# A helical minibinder against a DUF6396 domain

The site on this DUF6396 domain-containing protein from Aggregatibacter actinomycetemcomitans posed a problem of mixed chemistry. Its largely helical surface placed aliphatic and aromatic side chains close to an arginine, glutamates and several amides. A binder had to cover the greasy groups while leaving the polar ones either a partner or access to water.

Target sequence: MGIASRFLGINYEGKKEYSKALMAFYQGVKNGDSQSAGWLITVFSDKNSNNTEFSELPTDVERASQYKIIEDYLSEKDYLQPKVPDLDEIVPLPPAPLPAWDGKIAFQNWFEGEAPPEPLTKPI

Starting minibinder, 71 residues: PPAGMSDPEYARKMEAERLENGVLLPLVDRYESVHLQIKAISDGVELKALRAENAALATAIEAAIAEIENP

Modelled complex:
Amino acid sequence: MGIASRFLGINYEGKKEYSKALMAFYQGVKNGDSQSAGWLITVFSDKNSNNTEFSELPTDVERASQYKIIEDYLSEKDYLQPKVPDLDEIVPLPPAPLPAWDGKIAFQNWFEGEAPPEPLTKPI
Amino acid sequence: PPAGMSDPEYARKMEAERLENGVLLPLVDRYESVHLQIKAISDGVELKALRAENAALATAIEAAIAEIENP
């Protein structure tokens, strides 16, 4: 349940349990919740004075950009209910380094790699 | 129902999806909105009211999650 993970992330953030909040949002993304990805974008893209809420995380514009790609895909393709079980391999949380990534989640490669449904044959 | 799924199993799955999309999602979206307003606000009276609303929403959310998992 990606929605439940987002709730937990927000709840942990409000309690100032920032490591738990981060992990909950990350799990929300794995479960396909686009708004959890939005929270991760903010964590890595904003270095102003309030970034102390995730204080051991430096600004990481590339990581924020990659979560944005995921956010956009999950939001646009919400009707397919895509998941991101491959998140650890494409946009992991620090301290893991960012791997080389082509901007496509495994669900997208599977969906696009499978031909679209065969053209409908009109009944005679 | 989908092949390999019993009628009671399908009914439980459909009810869980109904609760998730119809109950849990609106509650979590509202909880998030109020949370962000709390972070932006400086008025102590308004802040106390918003925190009370979010506490009530958190309780409702936890109840909805429990119902989805143990209908």
């Amino acid at each position: 349940m990606g929605i439940a993970s987002r709730f937990l992330g927000i709840n942990y953030e409000g309690k100032k349990e920032y490591s738990k909040a981060l992990m909950a949002f990350y799990q929300g993304v794995k479960n396909g919740d686009s708004q959890s990805a939005g929270w991760l974008i903010t964590v890595f893209s904003d270095k102003n004075s309030n970034n102390t809420e995730f204080s051991e995380l430096p600004t990481d514009v590339e990581r924020a950009s990659q979560y944005k790609i995921i956010e956009d895909y999950l939001s646009e393709k919400d009707y397919l209910q895509p998941k991101v079980p491959d998140l650890d391999e494409i946009v992991p949380l620090p301290p893991a380094p960012l791997p080389a990534w082509d901007g496509k989640i495994a669900f997208q490669n599977w969906f696009e790699g499978e031909a679209p449904p065969e053209p409908l044959t009109k009944p005679i | 129902p989908p092949a390999g799924m019993s009628d009671p199993e399908y009914a439980r799955k459909m009810e869980a999806e109904r609760l998730e999309n119809g109950v849990l999602l609106p509650l979590v979206d509202r909880y998030e909105s109020v949370h962000l307003q709390i972070k932006a606000i400086s008025d102590g009276v308004e802040l106390k009211a918003l925190r009370a609303e979010n506490a009530a929403l958190a309780t409702a959310i936890e109840a909805a999650i429990a119902e989805i998992e143990n209908p």

All structures and effects described here were computed by prediction, and none was confirmed by experiment.

In the starting model, the binder's first helix ran from the target's Met1 and Ile3, past Arg6, Phe7 and Ile10, to Glu13 and Trp39. Its second helix lay against the target's Met1, Ala4 and Phe7. Each design applied its swaps to the running best binder, initially this starting sequence.

## The first helix beside the target's Ile3 and Arg6

Leu25Lys left predicted affinity about unchanged and was not kept. Lysine lay against the target's Ile3 as leucine had, plausibly through the hydrocarbon part of its side chain, and the binder's Asp29 gained a hydrogen bond to the target's Gln35.

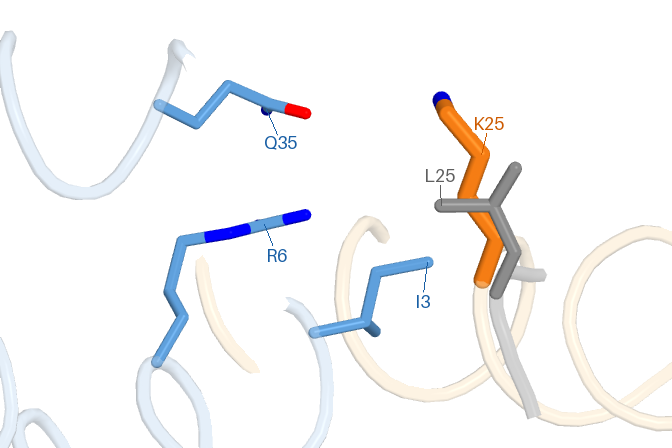
Leu25Lys is shown with the target's Ile3, Arg6 and Gln35, with the old side chain gray, the new one orange and target residues blue, as in every close-up. Here and below, any dashes link polar atoms that lie close in one sampled model; the text goes by what most predictions agree on, which may be fewer bonds.

Glu20Asp/Val28Met was expected to reduce affinity and was set aside. The binder's Glu20 had rested on the target's Met1 and Ile3, while its Val28 sat among the target's Ile3, Arg6 and Phe7. The variant could not be placed reliably. Aspartate may have lacked reach, or methionine may have crowded a space suited to valine, but the effects could not be separated.

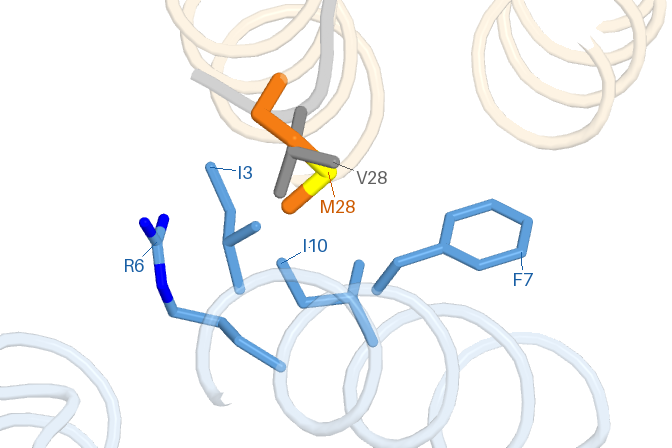
Val28Met is shown with the target's Ile3, Arg6, Phe7 and Ile10.

Pro8Glu/Asp29Asn came out about level in the prediction, so the running best stood. Binder position 8 made no lasting target contact in either form. At position 29, a salt bridge to the target's Arg6 became a hydrogen bond, suggesting that a neutral polar partner could serve there.

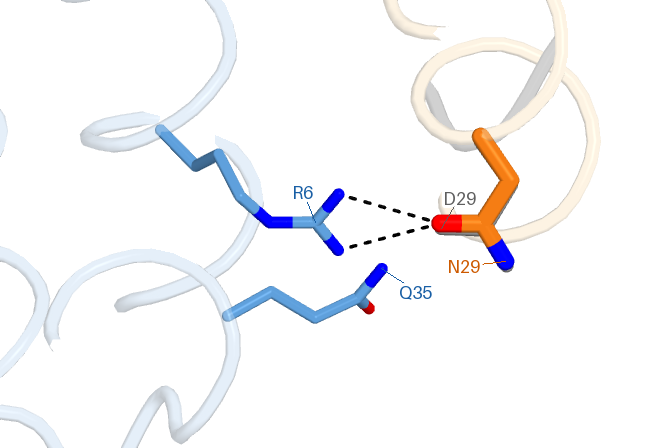
Asp29Asn is shown with the target's Arg6 and Gln35.

## Both helices around the target's Met1, Ala4 and Phe7

Glu62Gln/Glu69Asp was expected neither to help nor to hurt, and was not adopted. Glutamine preserved the packing on the target's Phe7, which apparently did not require a charge. The shorter aspartate only grazed the target's Met1, where glutamate had made fuller contact.

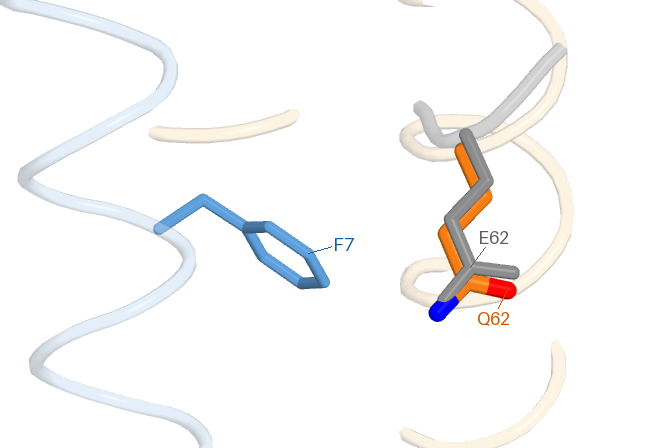
Glu62Gln is shown with the target's Phe7.

Val28Phe/Ile65Trp was a far poorer predicted binder and was dropped. Valine had fitted against the target's Ile3, Arg6 and Phe7, and isoleucine against its Ala4. With both replaced by large aromatics, no dependable pose emerged. The added bulk may have held the helices off the target, though neither swap could be blamed individually.

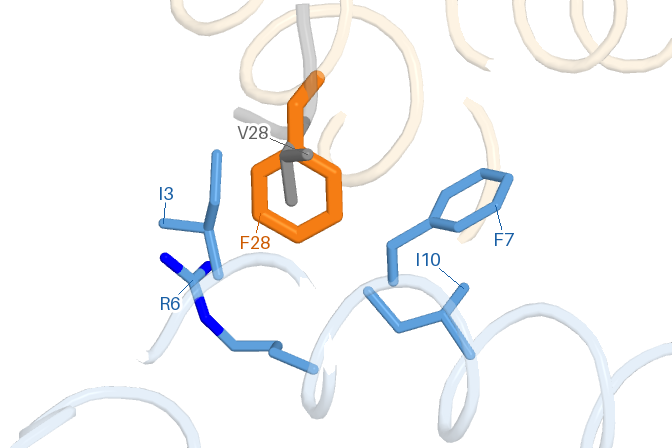
Val28Phe is shown with the target's Ile3, Arg6, Phe7 and Ile10.

Ile61Ser came out behind in the prediction and was not kept. Isoleucine had pressed on the target's Phe7, whereas serine made no stable contact. The binder's Ala58 and Glu62 also left that ring, and its Ile65 left the target's Ala4, which the binder's Leu24 now touched. A hydrophobic side chain at 61 therefore seemed to seat this whole stretch of the second helix.

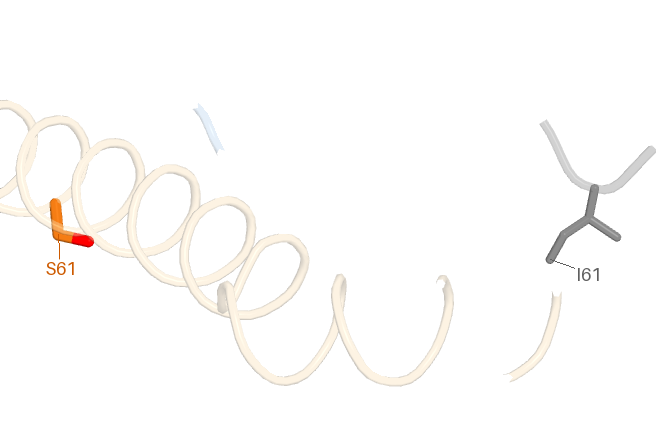
Ile61Ser is shown with the old binder laid onto the new pose and no target residue near enough to draw.

Leu25Phe/Ile65Met was expected to reduce affinity sharply and was discarded. The original leucine and isoleucine had met the target's Ile3 and Ala4, respectively, but the variant had no trustworthy placement. Both replacements were hydrophobic, which suggested that shape mattered at one or both positions.

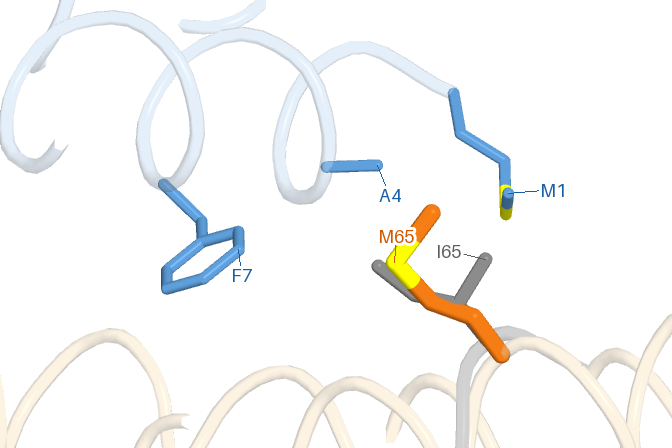
Ile65Met is shown with the target's Met1, Ala4 and Phe7, with the variant laid onto the earlier design's pose.

## Along the first helix, from the target's Ile3 to Trp39

Leu25Ala/Asp29Asn made little difference to predicted affinity and was not carried forward. Alanine scarcely reached the target's Ile3, and asparagine again replaced the salt bridge to the target's Arg6 with a hydrogen bond. Together with the lysine result, this implied that the binder depended little on leucine at 25.

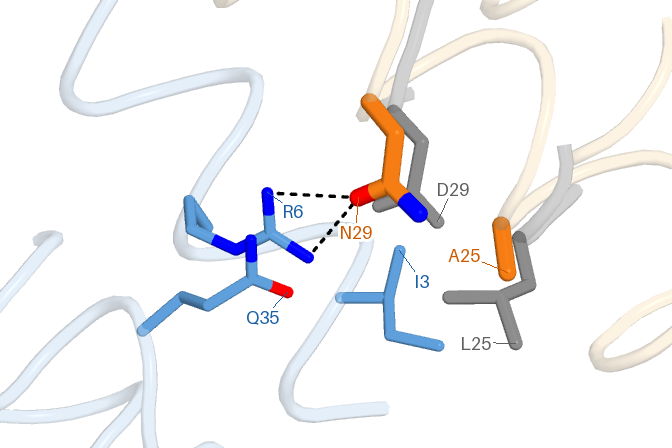
Leu25Ala and Asp29Asn are shown with the target's Ile3, Arg6 and Gln35.

Glu32Met fell far behind in the prediction and was rejected. Glutamate had formed a salt bridge with the target's Arg6, hydrogen-bonded to its Gln35 and Trp39, and lain against its Ile10 and Trp39. The methionine variant could not be docked with confidence. Methionine offered similar length but no carboxylate, so loss of the polar network was the likely cause.

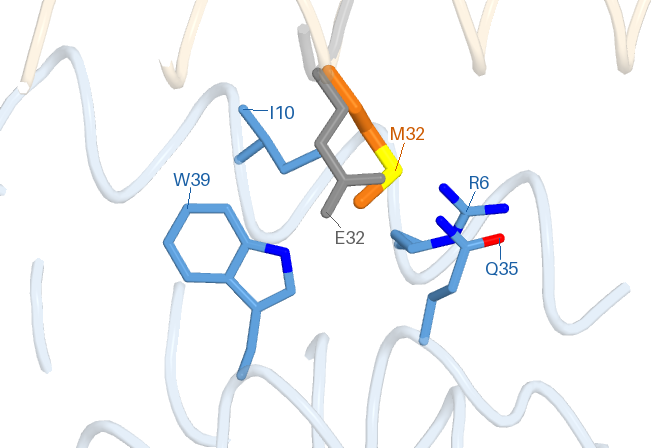
Glu32Met is shown with the target's Arg6, Ile10, Gln35 and Trp39, with the variant laid onto the earlier design's pose.

With His35Tyr, the prediction was about even and the running best stayed. Histidine had touched the target's Ile10 and hydrogen-bonded to its Glu13. Tyrosine did both and also spread over the target's Glu13, Gly14 and Trp39, yet the wider footprint brought no evident benefit.

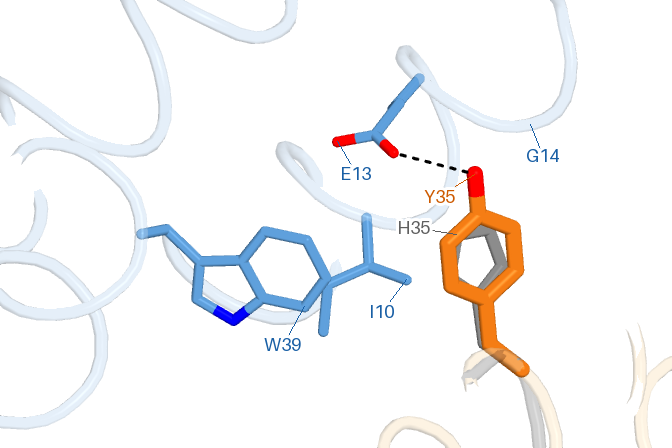
His35Tyr is shown with the target's Ile10, Glu13, Gly14 and Trp39.

Leu24Ile/His35Thr was expected to hurt and was left behind. Where leucine had packed against the target's Ile3, isoleucine only brushed it and Met1. Threonine kept contact with the target's Ile10 but lost the hydrogen bond to Glu13, and the binder's Glu69 came away from the target's Met1. The missing bond, looser packing or the lower helix propensity of beta-branched residues could each have contributed.

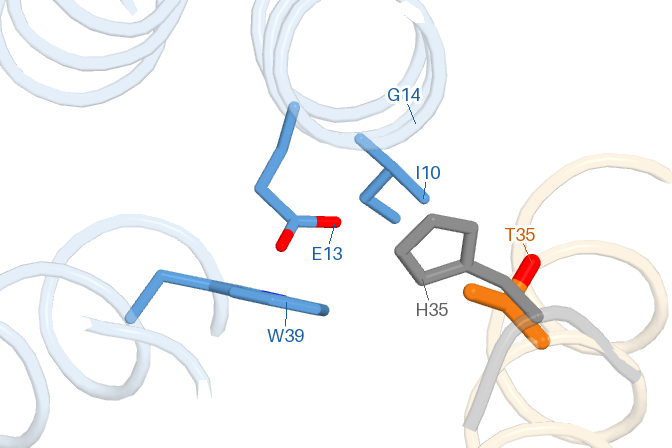
His35Thr is shown with the target's Ile10, Glu13, Gly14 and Trp39.

## The contact face and its surroundings

Asn54Ser was expected to enhance affinity greatly and became the running best. Neither side chain at this second-helix position held a contact with the target, and the only gain was packing of the binder's His35 against the target's Glu13. The contacts did not explain so large an effect, although a subtle adjustment between the binder's helices was possible.

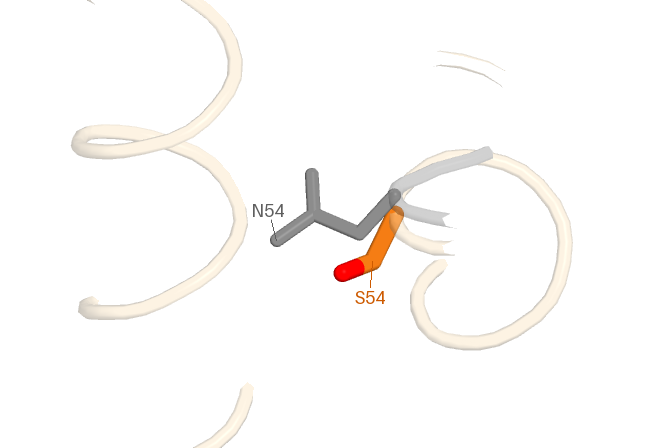
Asn54Ser is shown with no target residue near enough to draw.

Tyr31Met/Ile61His, made on the Ser54 background, came out far behind in the prediction and was dropped. Tyrosine had covered the target's Phe7 and Ile10 and hydrogen-bonded to its Asn11, while isoleucine met the same Phe7 from the second helix. No reliable pose remained. Disturbing the enclosure of that ring from both helices was a plausible cause, with each swap's share unknown.

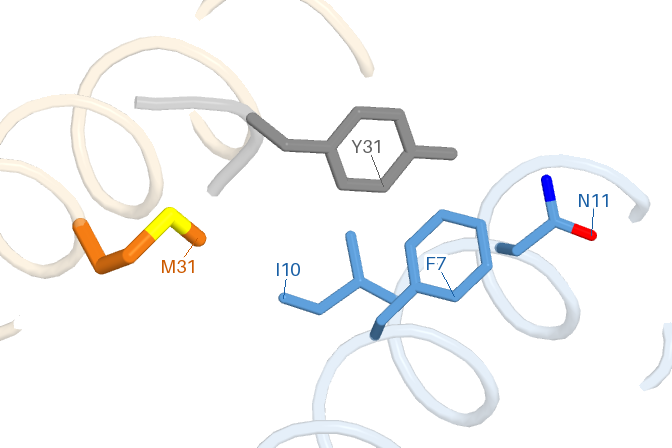
Tyr31Met is shown with the target's Phe7, Ile10 and Asn11, with the variant laid onto the earlier design's pose.

Lys39Ser gave a much poorer predicted binder and was not kept. In the running best, lysine formed a salt bridge with the target's Glu13, and with serine the binder's placement became uncertain. This acidic end of the site appeared to need a long, positively charged partner.

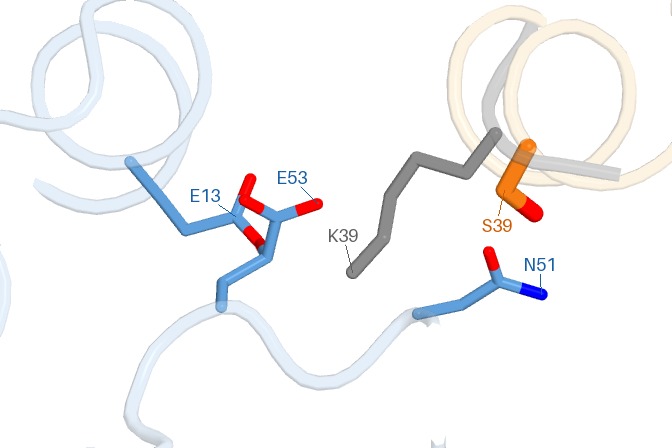
Lys39Ser is shown with the target's Glu13, Asn51 and Glu53, with the variant laid onto the earlier design's pose.

Asp29Asn/Ile41Ser came out ahead in the prediction, and both swaps joined Ser54 in the running best. Asparagine again traded the salt bridge to the target's Arg6 for a hydrogen bond. Binder position 41, in a loop, had no stable target contact before or after, and the binder's His35 lost its packing on the target's Glu13. These contacts did not account for the gain. The earlier even results with Asn29 hinted at a role for Ser41, but no design isolated it.

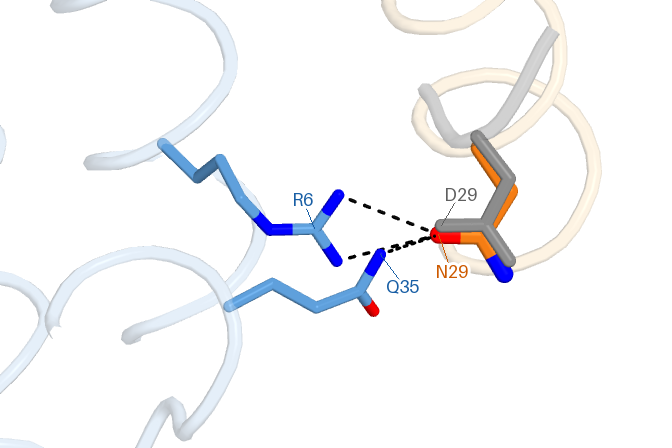
Asp29Asn is shown beside the target's Arg6 and Gln35.

Pro2Ser/Glu32Gln was expected to hurt badly and was discarded. Binder position 2 made no lasting target contact either way. Glutamine at 32 retained only the hydrogen bond to the target's Gln35, giving up the interactions with Arg6, Ile10 and Trp39. The pose shifted, the binder's Tyr31 lost its bond to the target's Asn11, and the binder's His35 left the target's Trp39. Alongside Glu32Met, this pointed to a need for negative charge at 32, though a contribution from Pro2Ser could not be excluded.

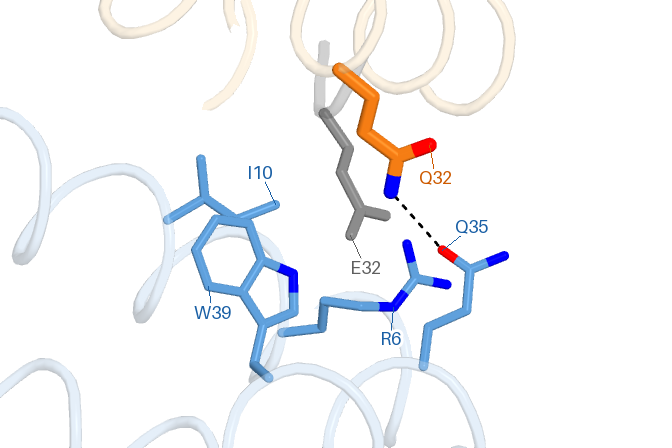
Glu32Gln is shown with the target's Arg6, Ile10, Gln35 and Trp39.

Gly22Glu/Pro71Val was a better predicted binder and became the running best. Neither position steadily touched the target before or after, but the binder's Ile68 regained a contact with the target's Met1 seen in the starting model. Replacing glycine may have steadied the first helix, and replacing the terminal proline may have altered the end of the second. Neither explanation was tested separately.

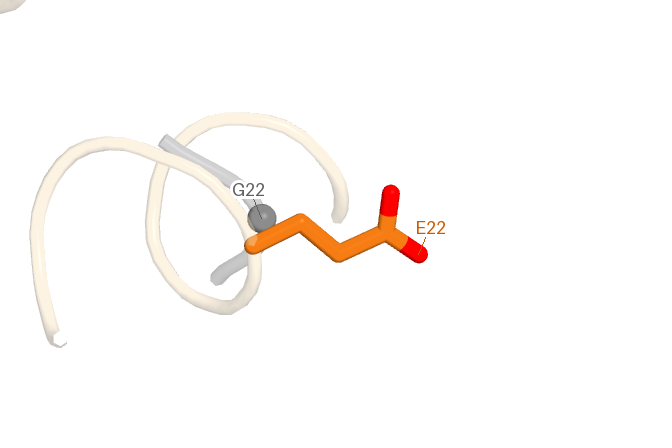
Gly22Glu is shown with no target residue near enough to draw.

## The whole interface

The best design overall carried Gly22Glu/Asp29Asn/Ile41Ser/Asn54Ser/Pro71Val. It came out far ahead of the start in the prediction, with a confidently modelled interface. Of its new residues, only Asn29 contacted the target, hydrogen-bonding to Arg6 and Gln35.

Final sequence: PPAGMSDPEYARKMEAERLENEVLLPLVNRYESVHLQIKASSDGVELKALRAESAALATAIEAAIAEIENV

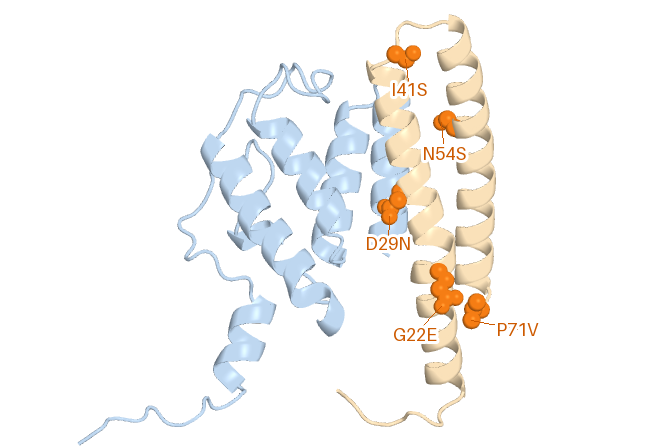
The final complex is shown with the target pale blue, the binder pale orange and the side chains that differ from the start as orange spheres.

The predictions favored a closely fitted hydrophobic face with well-placed charges. Single swaps gave the clearest support to the binder's Glu32, linking the target's Arg6 and Trp39; to its Lys39, opposite the target's Glu13; and to its hydrophobic Ile61 on the target's Phe7. Paired swaps suggested, less firmly, keeping the binder's compact Val28, aromatic Tyr31 and aliphatic Leu24 and Ile65. Binder position 35 accepted histidine or tyrosine, both able to hydrogen-bond to the target's Glu13, while 29 and 62 accepted amides and 25 accepted lysine or alanine.

The predictions disfavored removing the binder's charge at 32 or 39, placing a small polar residue at 61, and combinations that put longer or bulkier side chains against the target's Ile3, Ala4 and Phe7. They favored preserving that contact face and varying the positions around it, since every design that came out ahead included a swap with no steady target contact of its own.